The target is an Rv3235 family protein from Micrococcaceae.

Target sequence: MDRIFRRPAVTASERKTVLELSHAVSRAVFEIIAGYRSVGQLAFVMEPECVKKLRAQAILQTGGYTLQPEPGTSHGQVRSLHLWPTLSGAYECSVIVAFKHRVRAVALRIEPWHGRWQITNVEMI

Starting nanobody binder, numbered sequentially along the chain: DVQLVESGGGLVQPGGSLRLSCAASESLSSIRILAWYRQGPGEQRELVAVITGESKTKYADSVKGRFTISRDNAKNMVYLLMSNLRPEDTAVYYCNRLLSYPWGQGTQVTVSS

Co-folded model of the target and the binder:
Amino acid sequence: MDRIFRRPAVTASERKTVLELSHAVSRAVFEIIAGYRSVGQLAFVMEPECVKKLRAQAILQTGGYTLQPEPGTSHGQVRSLHLWPTLSGAYECSVIVAFKHRVRAVALRIEPWHGRWQITNVEMI
Amino acid sequence: DVQLVESGGGLVQPGGSLRLSCAASESLSSIRILAWYRQGPGEQRELVAVITGESKTKYADSVKGRFTISRDNAKNMVYLLMSNLRPEDTAVYYCNRLLSYPWGQGTQVTVSS
């Protein structure tokens, strides 16, 4: 009983694209909170309400200022990424990101939007 | 790691056109989301255009209708065709994976009368 009640298989290309987006966004979100990246860079791939929420969180941490990190600056490294397609055609993703002295988690929801993929929810844990 | 090298910049008149190229050191098929960025004098680096492995695109409002991003996986190339160039398009242009480090050298585009 392996295929009757399951969503049709997603393409390998689609899954790889969503995985790459999830990987990039999960690191970028923490860079924004730390003040190293402008939240505007996520506007291309993130729903406006999500951008607004993330901007508010960044302001609470840094006052909204953005710094350019030096080359070789220790950024978070993705330790694990678990990606699940949903029946609606979205994906949900859990990412563990390691930093020098701690580990952080982020949950993402990724939905199709006009032939592209868009982040519709971000929760940092 | 795949290296991405930008080229094709130069001096152009307002209203002119340029085609920027980005050569990958390895197969582009392993890179799903590619982007062009630019950084003007004294400005922050901004995202200009994005293209996926499925050739879906998105553009900054400031360049919509004037710029076209494309990819040729067989040649391991990403392109940015820039038309109707304006002085405010003057910048160093960079090609990279979406939201990634490190940055390459970039290629200078100067739009001047």
């Amino acid at each position: 009983m392996d295929r009757i009640f399951r969503r049709p298989a997603v393409t390998a290309s689609e899954r790889k694209t969503v995985l790459e987006l999830s990987h990039a966004v999960s690191r970028a979100v923490f860079e924004i909170i730390a003040g190293y990246r402008s939240v505007g860079q996520l506007a291309f791939v993130m729903e406006p309400e999500c951008v607004k929420k993330l901007r508010a969180q960044a302001i609470l941490q840094t006052g909204g200022y953005t710094l350019q990190p030096e080359p070789g600056t220790s950024h978070g490294q993705v330790r694990s990424l678990h990606l699940w397609p949903t029946l609606s055609g979205a994906y949900e993703c859990s990412v563990i990101v390691a930093f020098k002295h701690r580990v952080r988690a982020v949950a993402l929801r990724i939905e199709p939007w006009h032939g592209r993929w868009q982040i519709t929810n971000v929760e940092m844990i | 790691d795949v290296q991405l090298v930008e080229s094709g910049g130069g001096l152009v008149q307002p209203g002119g056109s340029l085609r920027l190229s980005c050569a990958a050191s390895e197969s582009l098929s392993s890179i799903r989301i590619l982007a062009w960025y630019r950084q003007g004098p004294g400005e922050q680096r901004e995202l200009v255009a994005v293209i996926t492995g499925e050739s879906k695109t998105k553009y900054a409002d400031s360049v919509k209708g004037r710029f076209t991003i494309s990819r040729d996986n067989a040649k391991n190339m990403v392109y940015l065709l820039m038309s109707n160039l304006r002085p405010e398009d003057t910048a160093v242009y960079y090609c990279n994976r979406l939201l990634s480090y490190p940055w390459g050298q970039g290629t200078q585009v100067t739009v001047s009368s």

All structures and binding effects described here are computed predictions, not experimental observations.

The first variant carries Leu98→Asp in the binder's CDR3, where leucine grazes target Leu21, Ala24 and Val45. The call for this replacement is that predicted binding is sharply down, and the starting design remains the current lead. No reliable pose emerges, probably because a carboxylate is costly to bury among nonpolar side chains.

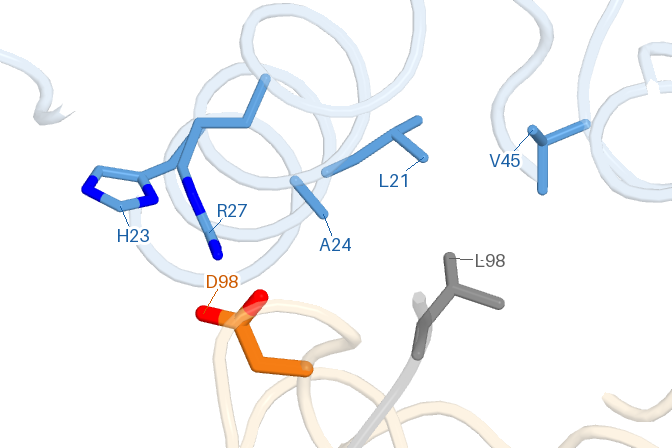
Leu98→Asp overlaid on the earlier pose near target Leu21, Ala24, Arg27 and Val45, with the old side chain gray, the new one orange and target residues blue. Each close-up shows one of several predicted models, with close polar atoms joined by dashes; some don't hold up in repeat predictions, and the text doesn't count them.

Arg32→Leu alters a CDR1 residue that lies against helical target residues Lys16, Thr17 and Glu20 and hydrogen-bonds to Glu20 through its backbone. Our model estimates that this greatly diminishes binding. The variant cannot be placed with confidence; a short, branched hydrocarbon may fit this polar surface poorly.

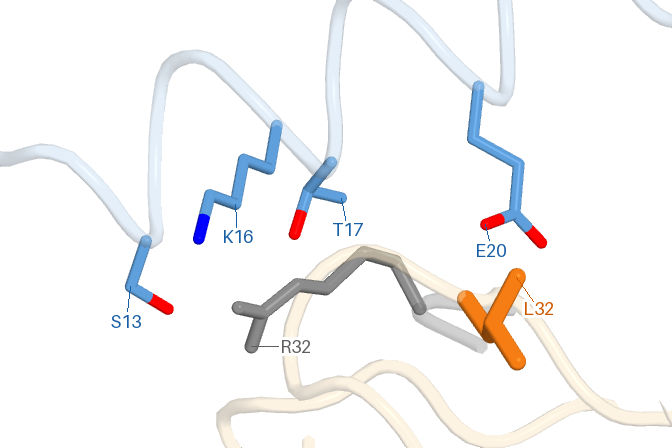
Arg32→Leu overlaid on the earlier pose beside target Ser13, Lys16, Thr17 and Glu20.

Gly53→Asp and Lys56→Asn are made together in CDR2. The glycine has no stable contact, and the lysine only brushes target Gly115 and Arg116. For this pair, predicted binding improves, and the variant becomes the current lead. Asn56 hydrogen-bonds to the backbone of target Gly115 and rests on Arg116, while Asp53 makes no lasting contact. Binder Arg45 gains a backbone hydrogen bond to target Gln41, and binder Tyr101 leaves target Pro69. Removing a positive charge near an arginine may help, but neither replacement can be credited separately.

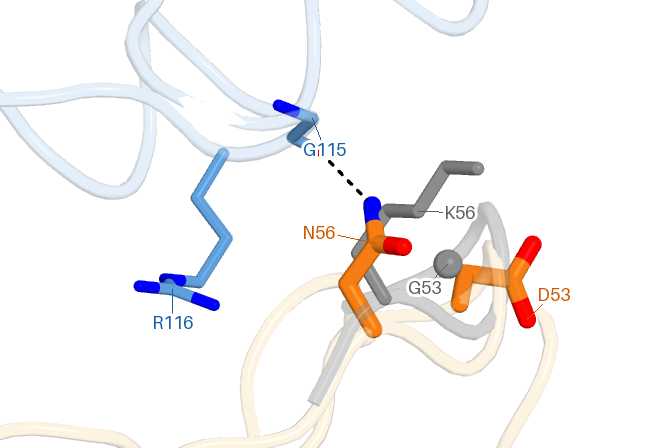
Lys56→Asn and Gly53→Asp with target Gly115 and Arg116.

Arg32→Lys keeps the charge of a binder residue that now also hydrogen-bonds to target Ser13 and Thr17. The modelled verdict is a steep drop in binding, and the lead stands. No dependable pose is found, suggesting that charge alone cannot substitute for arginine's reach and multiple hydrogen-bond donors.

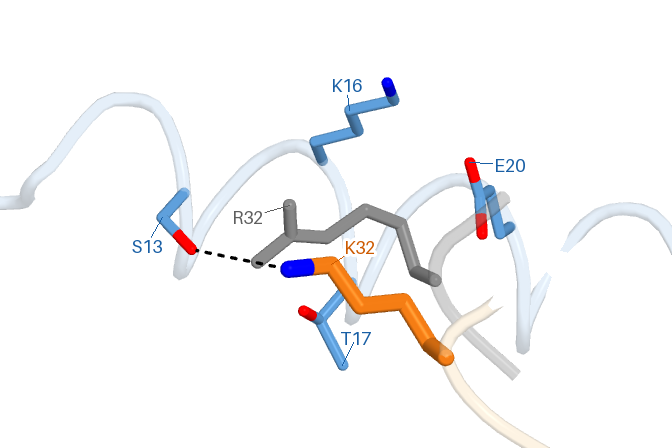
Arg32→Lys beside target Ser13, Lys16, Thr17 and Glu20.

Arg32→Met puts a flexible, uncharged chain against the same target residues. The model estimates that binding is diminished, so arginine stays. Methionine preserves the packing on target Lys16, Thr17 and Glu20 and the backbone bond to Glu20. The missing hydrogen bonds to Ser13 and Thr17 probably account for the loss, though the contacts do not explain why methionine fares better than lysine.

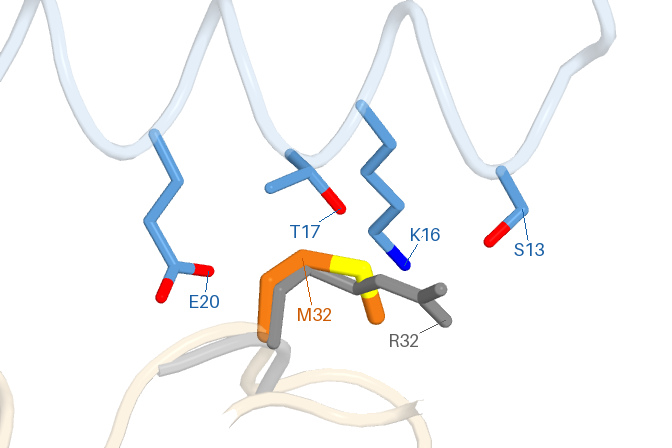
Arg32→Met beside target Ser13, Lys16, Thr17 and Glu20.

Thr52→Ile changes a CDR2 residue with no persistent target contact in the current lead. Here computed binding improves, and this variant takes over as the lead. Ile52 only skims target Thr17, but the neighbouring binder Asp53 now packs against that threonine and hydrogen-bonds to it. The benefit may be indirect, with isoleucine settling the loop in a position that lets aspartate engage.

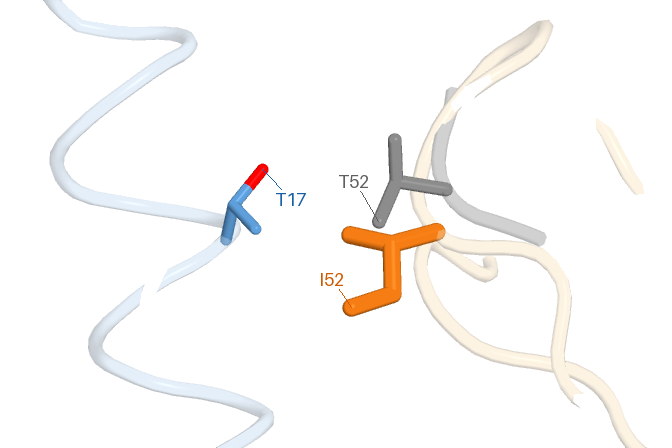
Thr52→Ile with target Thr17.

Leu99→Asp replaces a CDR3 side chain nestled among target Ala24, Val25, Ala28, Arg37, Gln41 and Leu42; its backbone also hydrogen-bonds to Arg37. The prediction is that binding is far down, leaving the lead unchanged. The complex has no credible pose. Despite the nearby arginine, this pocket is largely hydrophobic and probably cannot repay the cost of stripping water from a carboxylate.

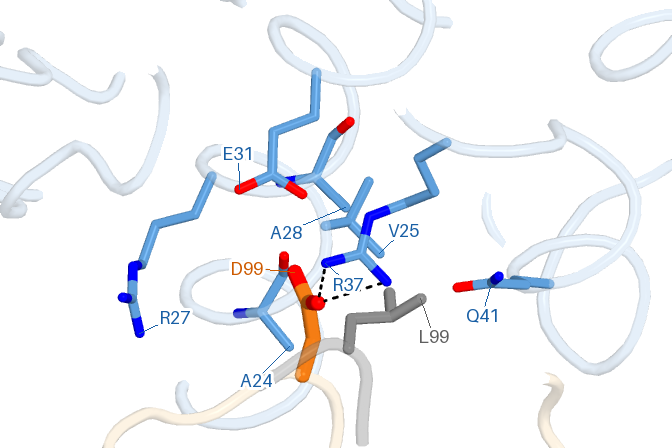
Leu99→Asp with target Ala24, Val25, Arg27, Ala28, Glu31, Arg37 and Gln41.

The next variant combines Ile31→Asn in CDR1 with Tyr101→Lys in CDR3. The isoleucine lightly touches target Glu20, and the tyrosine rests on target Glu31 and His75. Our model estimates weaker binding, and neither replacement is retained. The binder adopts a different pose, with Asn31 hydrogen-bonded to target His82 and Lys101 against the like-charged target Arg109. Lost aromatic packing could contribute, but the two effects cannot be separated.

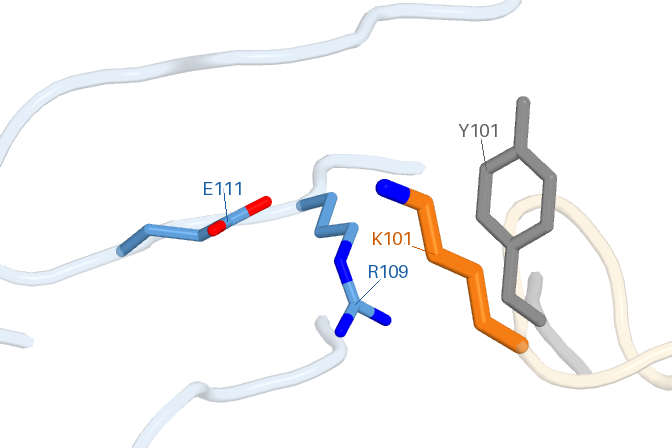
Tyr101→Lys near target Arg109 and Glu111, with the earlier binder overlaid on the new pose.

Val50→Ile in CDR2 is paired with Arg97→Glu in CDR3. The valine packs against target Phe44, and the arginine sits in marginal contact with target Glu20. With these two, predicted binding suffers severely, and both are dropped. No trustworthy pose results. Glu97 might repel target Glu20, or the extra carbon of Ile50 might crowd Phe44.

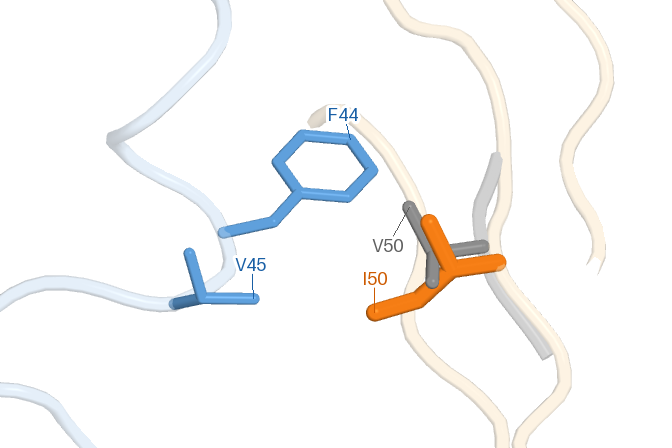
Val50→Ile with target Phe44 and Val45.

Lys58→Arg modifies a CDR2 residue that lies on target Phe44 and Arg116 and hydrogen-bonds to the Phe44 backbone. The computed result is that binding is essentially flat, so lysine is kept. Arginine maintains these contacts and adds a hydrogen bond to the backbone of target Trp117. It also brings its charge close to target Arg116, which may cancel the gain.

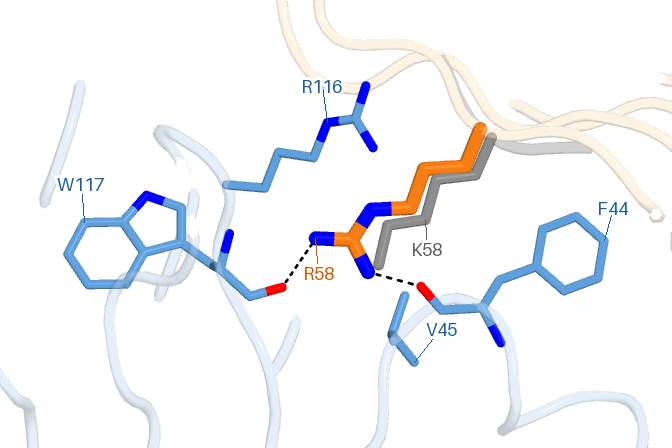
Lys58→Arg with target Phe44, Val45, Arg116 and Trp117.

Asn56→Asp and Leu99→Asn alter, respectively, the binder's link to target Gly115 and Arg116 and its contact with the pocket around target Val25 and Leu42. The model estimates much weaker binding, and the lead holds. The pose is unresolved. A polar residue in the leucine pocket is a plausible cause, given the result for Leu99→Asp, but Asp56 may share responsibility.

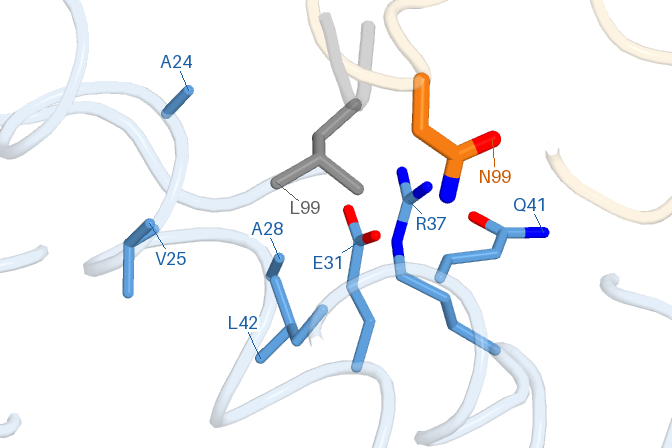
Leu99→Asn overlaid on the earlier pose among target Ala24, Val25, Ala28, Arg37, Gln41 and Leu42.

Arg32→Met is next combined with Asn56→Arg. In the current lead, Arg32 hydrogen-bonds to target Ser13, while Asn56 contacts target Gly115 and Arg116. On this combination, modelled binding suffers, and it is not adopted. Met32 keeps its packing but lacks the Ser13 bond, and Arg56 holds Gly115 but leaves Arg116. Binder Asp53 and Leu99 also lose packing on target Thr17 and Ala28, respectively. Methionine alone was already unfavorable, so the effect of Arg56 is unclear.

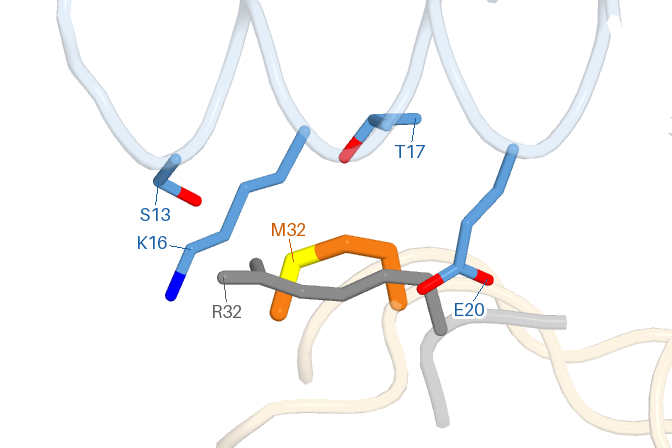
Arg32→Met with target Ser13, Lys16, Thr17 and Glu20.

Arg97→Tyr changes the CDR3 arginine at the fringe of target Glu20. The forecast is that binding is down by a wide margin, and arginine remains. The model settles on no convincing pose. Both variants that remove this arginine fare badly, so its charge or its role in shaping the loop may matter more than its faint contact suggests.

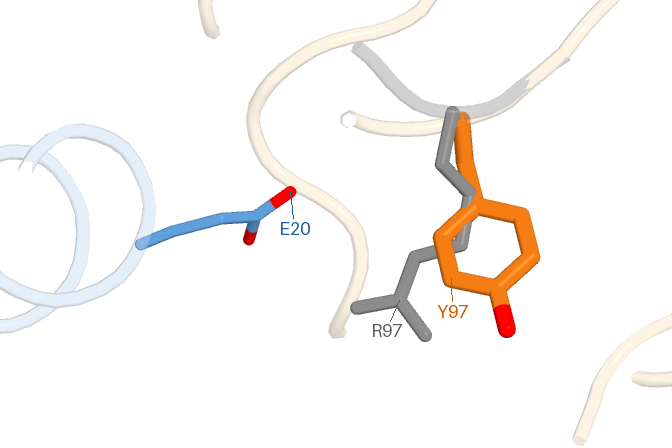
Arg97→Tyr overlaid on the earlier pose beside target Glu20.

Asp53→Ser shortens the CDR2 side chain that packs on and hydrogen-bonds to target Thr17. Our model estimates that this reduces binding, and aspartate is retained. Serine forms no stable contact, probably because it lacks the reach and strong hydrogen-bond acceptors of the carboxylate. This supports a contribution from Asp53 once Ile52 is present.

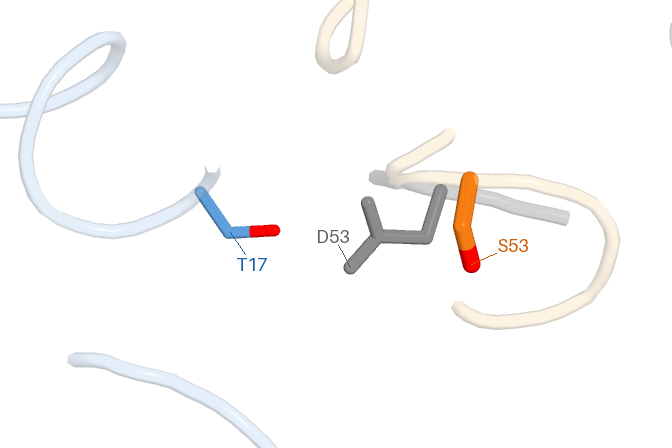
Asp53→Ser with target Thr17.

Leu98→Ala trims the binder side chain lying loosely against target Leu21, Ala24 and Val45. In this case predicted binding suffers heavily, and the lead is unchanged. Alanine retains only a slight contact with Ala24, and binder Asn56 loses its bond to target Gly115. A new salt bridge from binder Arg97 to target Glu20 and packing of binder Leu99 on target Phe44 do not compensate. The likely problem is unfilled space over a hydrophobic patch.

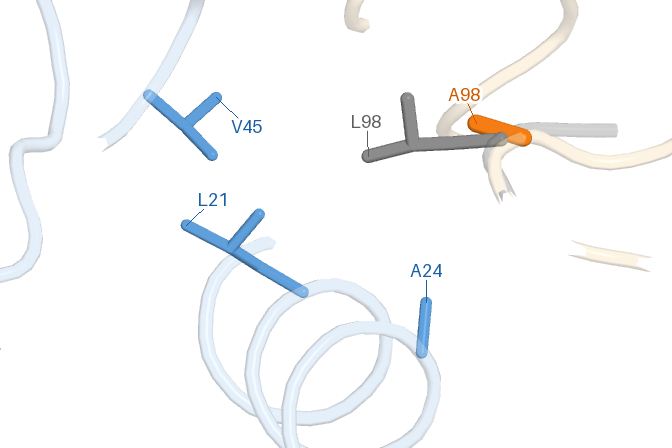
Leu98→Ala with target Leu21, Ala24 and Val45.

Arg32→Tyr introduces a ring where the binder's arginine runs along target Lys16, Thr17 and Glu20 to reach Ser13. The call is that computed binding is far lower, so the replacement is discarded. No pose is well supported. Tyrosine can donate a hydrogen bond, but its rigid ring probably cannot follow the arginine's path along the helix.

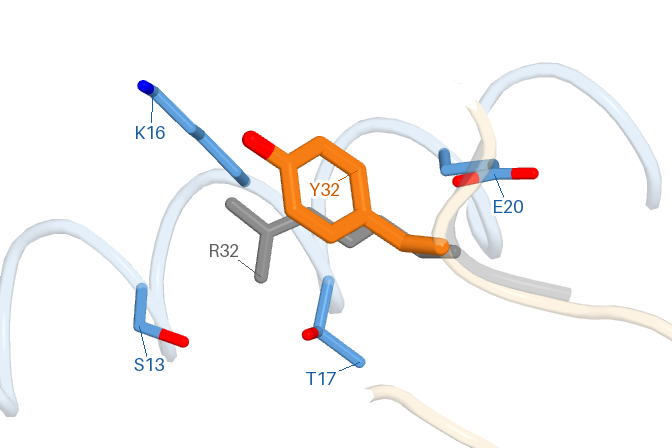
Arg32→Tyr with target Ser13, Lys16, Thr17 and Glu20.

Ile33→Val in CDR1 accompanies Asn56→Trp in CDR2. The isoleucine packs on target Glu20 and Leu21, with a backbone hydrogen bond to Glu20, and the asparagine contacts target Gly115 and Arg116. The model estimates a large loss of binding, and neither is carried forward. The binder's placement is uncertain. Reduced packing at position 33, excess bulk at position 56, or both could be responsible.

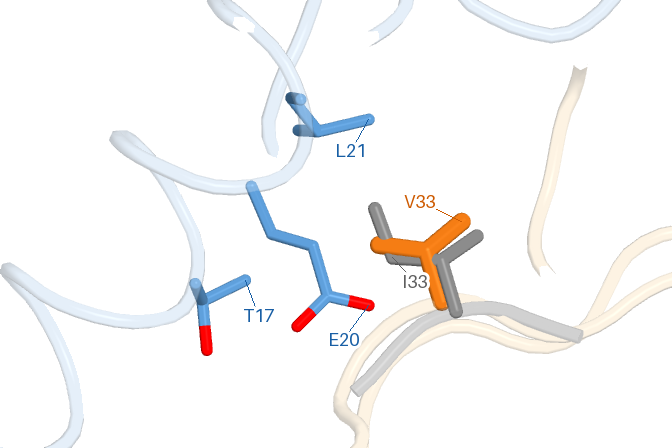
Ile33→Val with target Thr17, Glu20 and Leu21.

Thr57→Ser removes a methyl group from a CDR2 residue that just reaches target Arg116. Predicted binding is practically unaffected, and the lead keeps threonine. Serine has no consistent target contact, although binder Arg97 forms a salt bridge with target Glu20. The methyl group appears to contribute little.

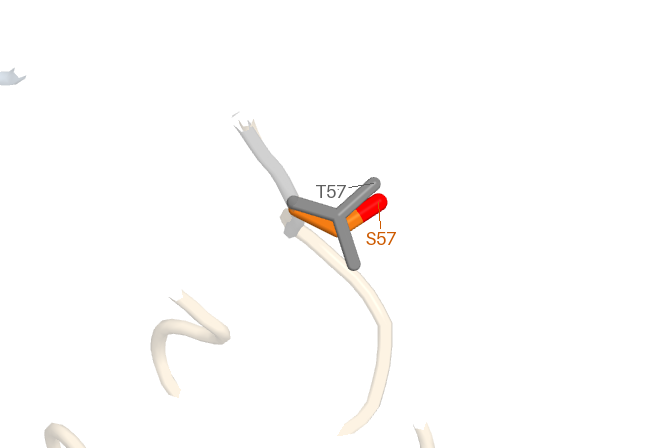
Thr57→Ser, with no target residue near enough to be drawn.

Leu98→Tyr enlarges the CDR3 side chain that grazes target Leu21, Ala24 and Val45. The call here is that predicted binding is strongly up, and the variant becomes the current lead. Tyrosine packs against target Leu21 and Val45 and hydrogen-bonds to the backbone of Gln41, although binder Asn56 loses its bond to target Gly115. The ring probably fills space that leucine only partly occupies, with the hydroxyl satisfied at its edge. That reading also fits the losses with the smaller alanine and the charged aspartate.

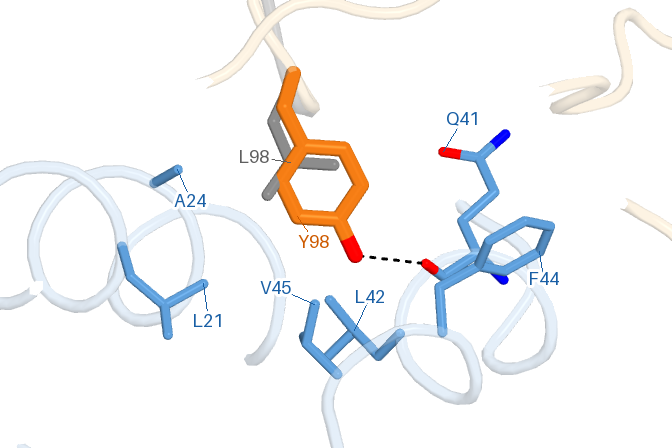
Leu98→Tyr with target Leu21, Ala24, Gln41, Leu42, Phe44 and Val45.

This variant is the best design overall, carrying Thr52→Ile, Gly53→Asp, Lys56→Asn and Leu98→Tyr. It has a confidently modelled interface and is predicted to bind far better than the starting nanobody.

Final sequence: DVQLVESGGGLVQPGGSLRLSCAASESLSSIRILAWYRQGPGEQRELVAVIIDESNTKYADSVKGRFTISRDNAKNMVYLLMSNLRPEDTAVYYCNRYLSYPWGQGTQVTVSS

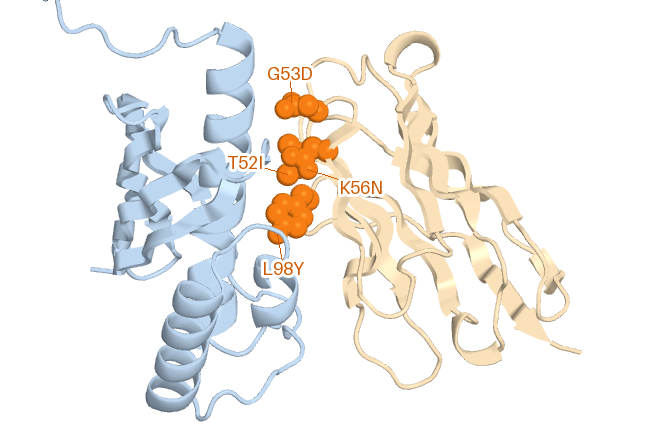
The final complex, with the target pale blue, the binder pale orange and the side chains that differ from the start shown as orange spheres.

The predictions favor a binder that fills the hydrophobic surface between the target's helices with two CDR3 side chains. Position 98 does best with tyrosine, which covers target Leu21 and Val45 and bonds to the Gln41 backbone. Position 99 suits leucine, seated among target Ala24, Val25, Ala28 and Leu42. Nearby, binder Leu47, Val50 and Lys58 pack on target Phe44, and binder Tyr101 rests on target His75.

Along the polar stretch from target Ser13 to Glu20, the predictions favor arginine at binder position 32, aspartate at 53 with isoleucine beside it at 52, and arginine at 97, which forms a salt bridge with Glu20 in the final complex. Binder Ile33 adds packing on target Leu21. There is more latitude near target Arg116, where serine at binder position 57 or arginine at 58 makes little predicted difference.

The changes to avoid, according to the model, are aspartate at binder position 98 or 99, alanine at 98, tyrosine at 97, serine at 53, and every tested substitute for Arg32, including lysine.